User: The target is a polymer-forming cytoskeletal protein from the FCB group: MKTDGNIYRHDITISENTIFQGLVMGSITVAPGVIFELRGSAAMDVVLREGSKLELYGQVGRDVVNRGGMIVHNEGEIKGQVVEDWK

The starting nanobody is: EVQLVESGGGLVQPGGSLRLSCAASGFTEGHLFDGWFRQAPGQEREFVAAIVIRLGDKDYSDSAEGRFTISRDNAKNTVYLQMNSLKPEDTGVYFCARDGGPGGVFDMDVWGQGTQVTVSS

The two are predicted to dock like this:
């Protein structure tokens, strides 16, 4: 599982199983089937594509937009809403 | 819907300090970022600092780290940039910006008109 502690000042896509400890000053999209452990921060949305899994320990500054994934663990904070957008 | 007005620029000697203010009027639903950018003549606009409103996280360019501080007064809807230990290379027009688009911090939706900062002997 990849570990990433960098700061990104733009949107990123997580395309492989990742533990993220840094800061994204934008949104994070989790690619289909990818397991994403968020220990750092996303300033905007976290978008879950089909079959993706979110393990949340850090912070989401806006929404978790669920497009076919699952929040499998949540000890973190979502400042906005969990939005179900299955299409 | 929102207007940003910068103030606090001026002429200062090297080693000096300035405090920039960015007052916002109007309403931005879902407003997530305030940021400071600068542009020297003949150069591209460059990132200086940003604050994530809902999270409190702050980030600085390498040149600003340790010398500049971004802060926000929510009651006044105003963001500040405290600039210490100023150098001639800090000279430029400083813009505040708000809200990020798909490009994150570099895709700000709203920009001020800028305030001139000149650091010279």
């Amino acid at each position: 599982m990849k570990t990433d502690g960098n700061i990104y000042r733009h949107d990123i896509t997580i395309s492989e199983n990742t533990i993220f400890q840094g800061l994204v000053m934008g949104s994070i999209t989790v690619a289909p089937g990818v397991i994403f452990e968020l220990r750092g921060s996303a300033a905007m949305d976290v978008v879950l594509r089909e079959g993706s899994k979110l393990e949340l320990y850090g912070q989401v500054g806006r929404d978790v937009v669920n497009r076919g994934g699952m929040i499998v663990h949540n000890e973190g904070e979502i400042k906005g809403q969990v939005v179900e957008d299955w299409k | 819907e929102v207007q940003l007005v910068e103030s606090g620029g001026g002429l200062v000697q090297p080693g000096g300090s300035l405090r920039l203010s960015c007052a916002a009027s109007g309403f931005t639903e879902g407003h997530l970022f305030d940021g400071w950018f600068r542009q020297a003549p003949g150069q591209e606009r460059e990132f200086v600092a940003a604050i994530v409103i809902r999270l409190g996280d702050k980030d600085y360019s390498d040149s600003a780290e340790g010398r500049f501080t971004i802060s926000r007064d929510n009651a006044k809807n105003t963001v500040y940039l405290q600039m210490n230990s100023l150098k001639p290379e800090d000279t430029g027009v400083y813009f505040c910006a708000r809200d990020g688009g798909p490009g994150g911090v570099f895709d700000m939706d709203v920009w001020g008109q800028g305030t001139q900062v000149t650091v010279s002997s």

Where do they meet?

Advisor: Mostly on target loops. Numbering each chain sequentially, binder Leu32, Phe33 and Val52 cover a nonpolar patch of target Met25, Ala43 and Met44, while binder Asp59 forms a salt bridge with target Arg9. All structures and binding effects here are computed, not measured.

User: Is binding worse with glutamine in place of Gly104 and arginine in place of Phe106?

Advisor: Yes, it is predicted to be far worse, with no reliable pose. In CDR3, Phe106 rests against target Arg9, so another arginine may be repelled.

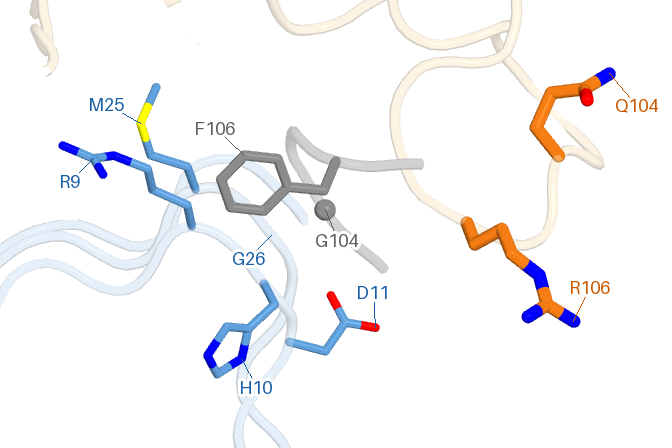
Gln104 and Arg106 overlaid on the earlier pose near target Arg9, with old side chains gray, new ones orange and target residues blue. Each close-up shows one of several predicted models, with close polar atoms joined by dashes; a bond that most other predictions lack is treated as absent in the text.

User: Would leucine in place of Val52 and glutamate in place of Gly103 hold more firmly?

Advisor: No, far less firmly in the prediction, which finds no clear placement. Leucine may crowd target Met25 and Ala43 at CDR2, or glutamate may repel target Asp11.

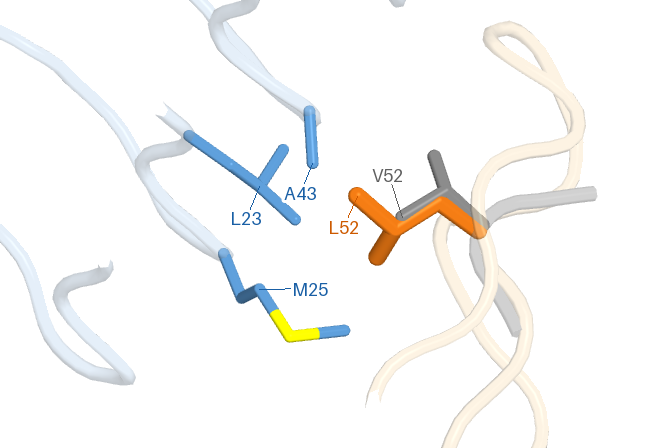
Leucine in place of Val52, with target Met25 and Ala43.

User: Should I worry about leucine in place of Phe33 and alanine in place of Asp59?

Advisor: Yes, predicted binding worsens sharply and the pose is uncertain. Alanine cannot form the salt bridge, and leucine removes CDR1's ring from the nonpolar patch; either could matter.

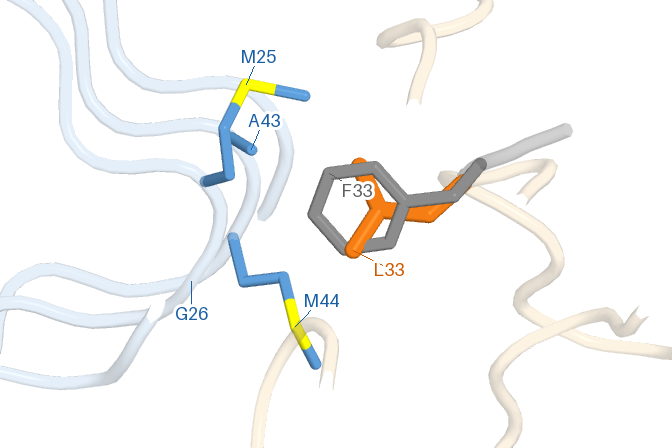
Leucine in place of Phe33, with target Met25, Ala43 and Met44.

User: Is binding worse with isoleucine in place of Asp57 and threonine in place of Val105?

Advisor: No, it is predicted to be better, and this becomes the template for further changes. In CDR2, Ile57 gives up a hydrogen bond to target Ser41 but plausibly suits nonpolar target Leu23 better than a charge does. Thr105 loses valine's backbone bond to target Arg9. Neither change can be credited alone.

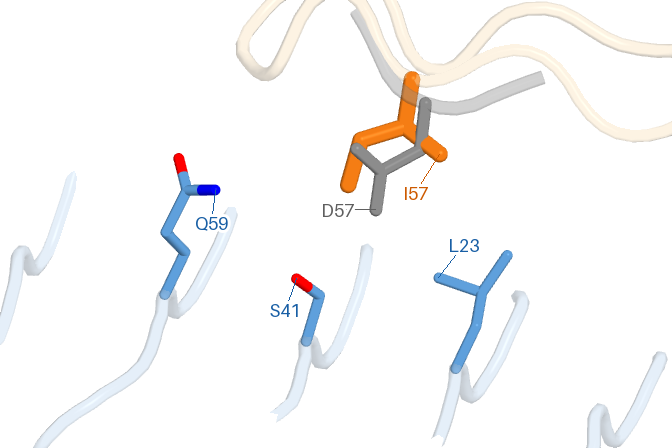
Isoleucine in place of Asp57, with target Leu23 and Ser41.

User: Would valine in place of Phe33 and threonine in place of Gly103 tighten the hold?

Advisor: Yes, the modelled hold is firmer, and both join the template. Val33 keeps only target Met25, and Thr103 just grazes target Arg62. Binder Asp99 now reaches target Met44, and binder Phe106 target Gly26, perhaps because the smaller valine lets CDR3 settle closer.

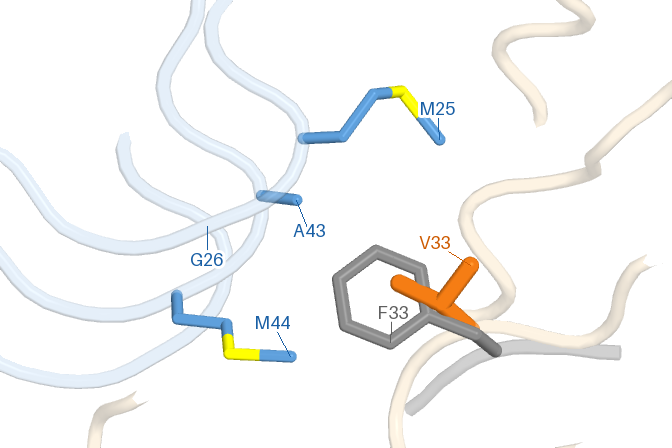
Valine in place of Phe33, with target Met25 and Met44.

User: Might isoleucine in place of Leu55 and phenylalanine in place of Asp59 wreck binding?

Advisor: Yes, a large loss is predicted, without a dependable pose. The salt bridge becomes impossible, and isoleucine's branching may spoil CDR2's fit against target Gln59, Gly61 and Lys79.

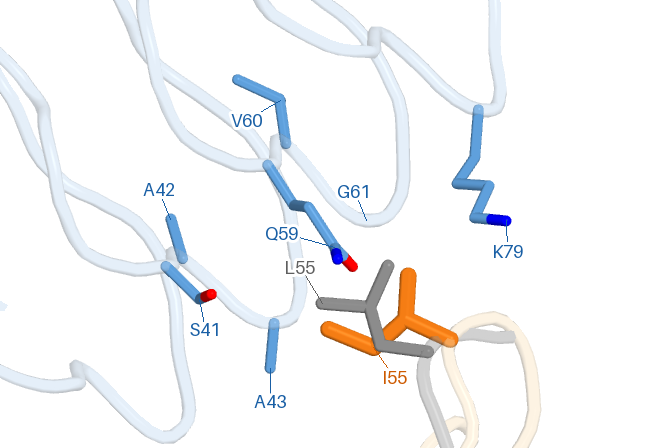
Isoleucine in place of Leu55, with target Gln59, Gly61 and Lys79.

User: Is proline in place of Gly30, with leucine in place of Gly104, worse than the template?

Advisor: No, predicted binding is comparable, so the template stays. Neither new residue touches the target steadily, and Gly104's backbone bond to target Ser27 goes, suggesting it is dispensable.

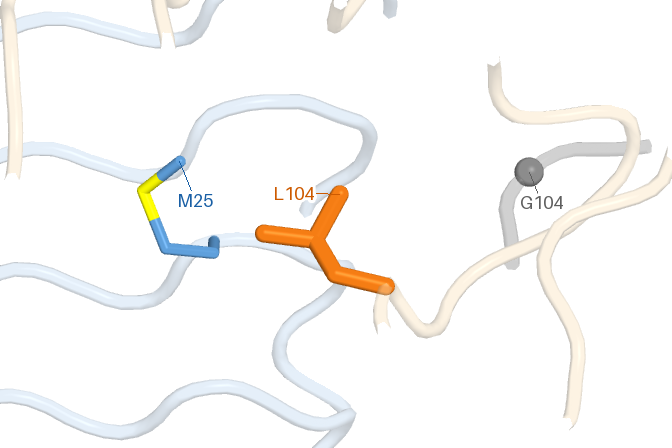
Leucine in place of Gly104, with target Met25 and the old binder overlaid on the new pose.

User: Would isoleucine in place of Val52 and glutamine in place of Phe106 grip more firmly?

Advisor: No, the computed grip is about the same, and neither is kept. Ile52 preserves valine's packing against target Met25 and Ala43. Gln106 lies against target His10 and Asp11 but loses much of the ring's packing; the contacts don't explain why that is tolerated.

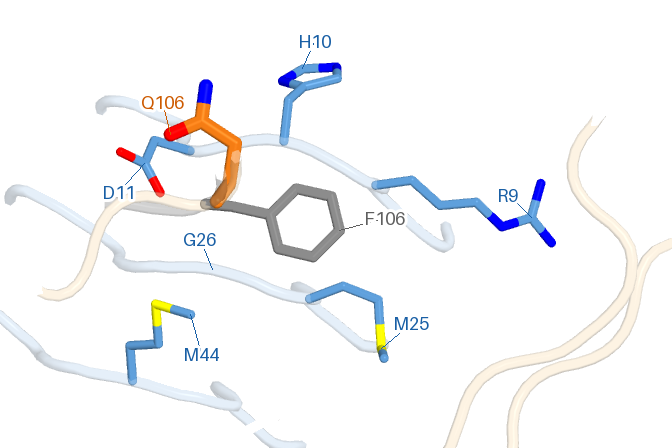
Glutamine in place of Phe106, with target His10 and Asp11.

User: Are glutamine in place of Asp59 and tyrosine in place of Gly104 cause for concern?

Advisor: Yes, binding is expected to fall steeply, and no convincing pose emerges. Glutamine lacks the charge that pairs with target Arg9, and tyrosine may crowd the loop near target Ser27.

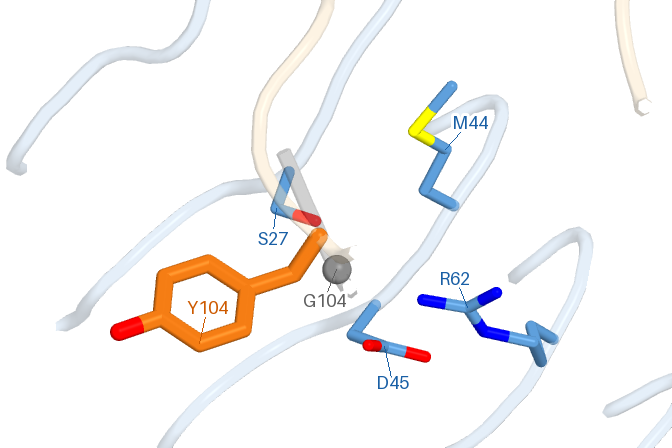
Tyrosine in place of Gly104, with target Ser27 and Arg62.

User: Is binding worse with glutamine in place of Pro102 and asparagine in place of Phe106?

Advisor: Yes, far worse by prediction. Gln102 gains a backbone bond to target Arg62, and Asn106 bonds to target Met25's backbone but leaves target Arg9 and Asp11. Since glutamine is tolerated at 106, losing proline's rigidity may contribute.

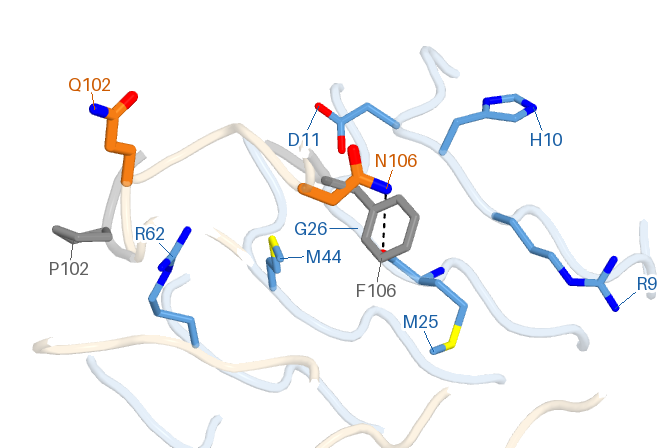
The new Gln102 and Asn106, with target Arg9, Met25 and Arg62.

User: Would glutamine in place of Ile57 and valine in place of Phe106 hold better?

Advisor: No, the predicted hold is much weaker and the placement unresolved. Polar glutamine may suit target Leu23 poorly, and valine may be too short to span target Arg9, Met25 and Met44.

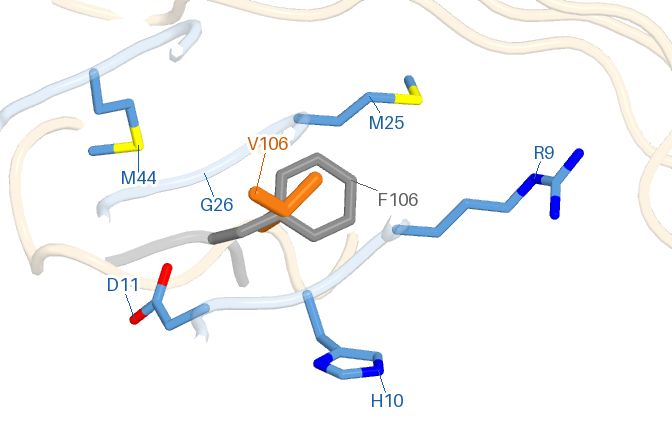
Valine in place of Phe106, with target Arg9, Met25 and Met44.

User: Should glutamine in place of Arg54 and valine in place of Leu55 worry me?

Advisor: Yes, modelled binding drops heavily. Both CDR2 residues still touch target Lys79, but Val55 no longer reaches target Gly61, so leucine's length may matter.

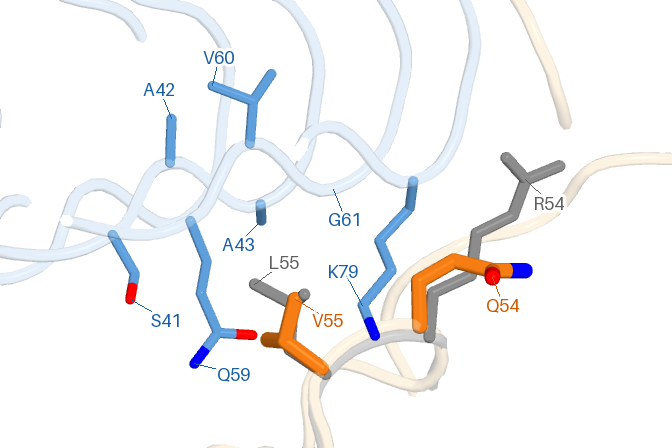
The new Gln54 and Val55, with target Gly61 and Lys79.

User: Is valine in place of Leu55 worse than the template when paired with threonine in place of Val52?

Advisor: Yes, predicted binding is again far worse. Thr52 keeps the old contacts, while Val55 loses target Gly61 and Lys79. Being common to both rounds, Val55 is the likelier cause.

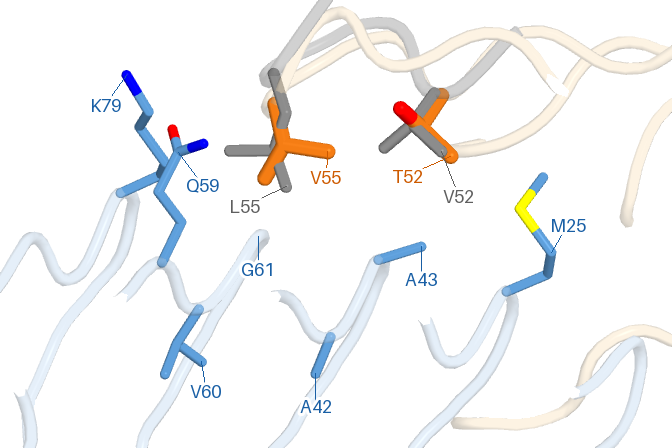
The new Thr52 and Val55, with target Ala43, Gly61 and Lys79.

User: Would tyrosine in place of Arg54 and leucine in place of Ile57 strengthen the hold?

Advisor: No, it is expected to weaken greatly. Tyr54 still meets target Lys79, but Leu57 only brushes target Leu23, suggesting that shape matters as well as greasiness.

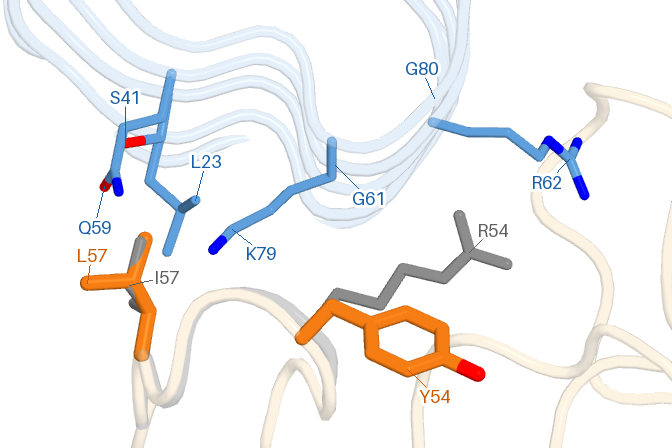
The new Tyr54 and Leu57, with target Leu23 and Lys79.

User: Could glutamate in place of Leu32 and serine in place of Arg54 harm binding?

Advisor: Yes, it is predicted to worsen. Ser54 adds a hydrogen bond to target Gly61's backbone, but Glu32 loses leucine's packing against target Met44 and Arg62. A charge probably suits that surface poorly.

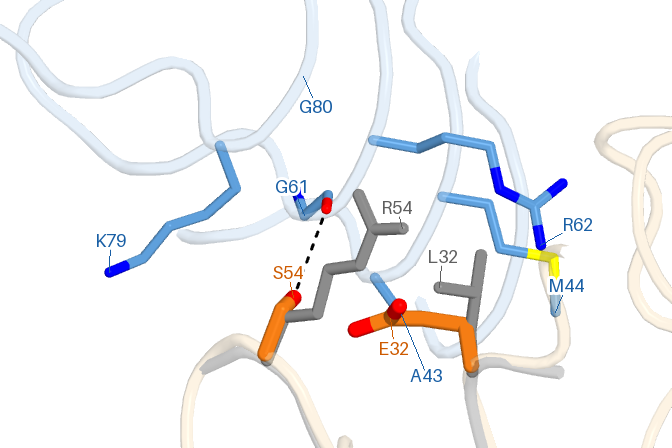
The new Glu32 and Ser54, with target Met44, Gly61 and Arg62.

User: Is binding worse with tyrosine in place of Leu32 and valine in place of Ile53?

Advisor: No, it is computed to be better, and both enter the template. Tyr32 keeps target Met44 and Arg62, perhaps covering them more broadly, while position 53 has no steady contact before or after. Binder Ala50 and Asp59 gain packing against target Met25, so indirect effects may contribute.

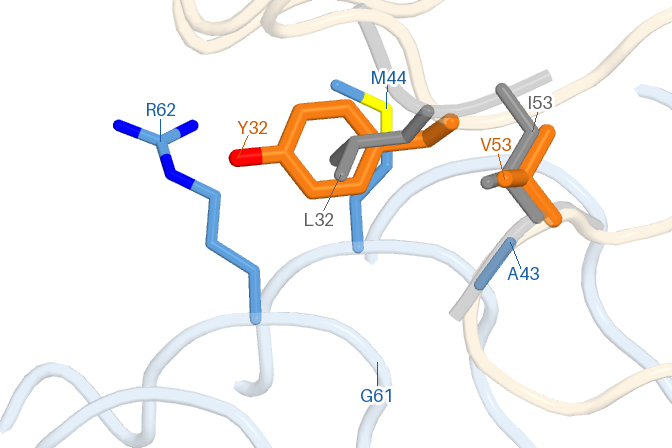
The new Tyr32 and Val53, with target Met44 and Arg62.

User: Would tryptophan in place of both Val52 and Gly104 hold more firmly?

Advisor: No, far less firmly in the prediction, with no trustworthy pose. Val52 sits against target Ala43, where such a large ring probably lacks room.

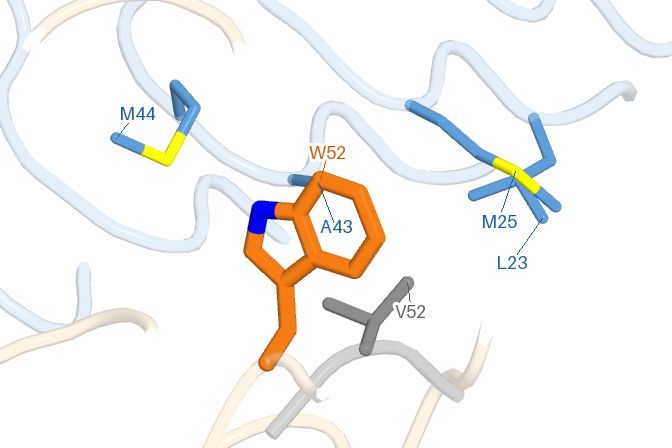
Tryptophan in place of Val52, with target Met25 and Ala43.

User: Should I be wary of asparagine in place of Tyr32 and serine in place of Gly104?

Advisor: Yes, predicted binding suffers badly. Asn32 bonds to the backbone of target Ala43 and Gly61 but stops packing against target Arg62, while Ser104 stays peripheral. Polar bonds seem a poor substitute for that packing.

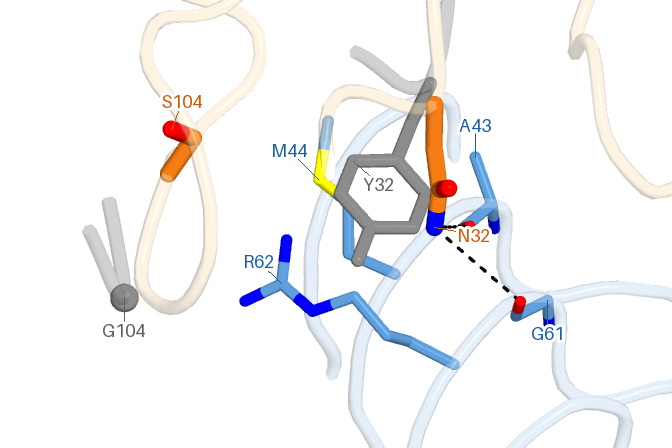
The new Asn32 and Ser104, with target Ala43, Gly61 and Arg62.

User: Is tyrosine in place of both Ile57 and Phe106 worse than the template?

Advisor: Yes, modelled binding is far worse. Tyr57 adds a hydrogen bond to target Gln59, but Tyr106 loses target Met44 and the backbone bond to target Asp11. Extra bulk at either site may shift the fit.

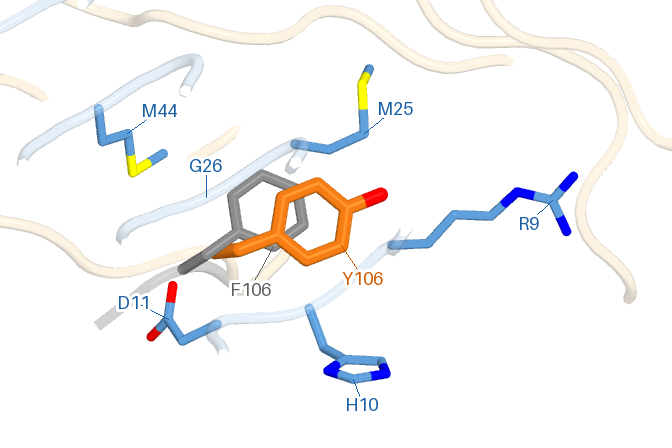
Tyrosine in place of Phe106, with target Asp11, Met25 and Met44.

User: Which design comes out best?

Advisor: The one carrying Tyr32, Val33, Val53, Ile57, Thr103 and Thr105, which has a confidently modelled interface and is predicted to bind far better than the start: EVQLVESGGGLVQPGGSLRLSCAASGFTEGHYVDGWFRQAPGQEREFVAAIVVRLGIKDYSDSAEGRFTISRDNAKNTVYLQMNSLKPEDTGVYFCARDGGPTGTFDMDVWGQGTQVTVSS

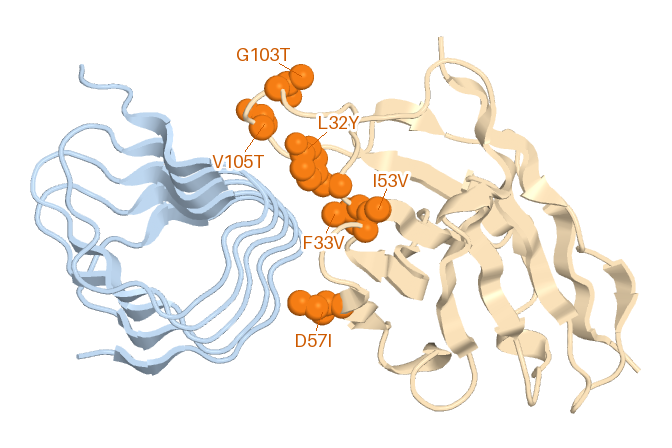
The final complex, with the target pale blue, the binder pale orange and changed side chains as orange spheres.

User: What does this target want from a binder?

Advisor: The changes come in pairs, so individual preferences are inferences. The predictions favor well-fitted nonpolar packing: Tyr32 on target Met44 and Arg62, a compact Val33 on target Met25, valine or isoleucine at 52 on target Ala43, Leu55 reaching target Gly61 and Lys79, and Ile57 on target Leu23. They also favor keeping Asp59 paired with target Arg9, Arg54 beside target Lys79, Pro102 against target Arg62, and Phe106 across the target's methionines, though glutamine is tolerated there alongside Ile52.

They disfavor removing the charge at binder position 59, shortening Leu55, putting glutamate or asparagine at 32, or placing a bulky ring at 52. New hydrogen bonds do not appear to make up for lost packing.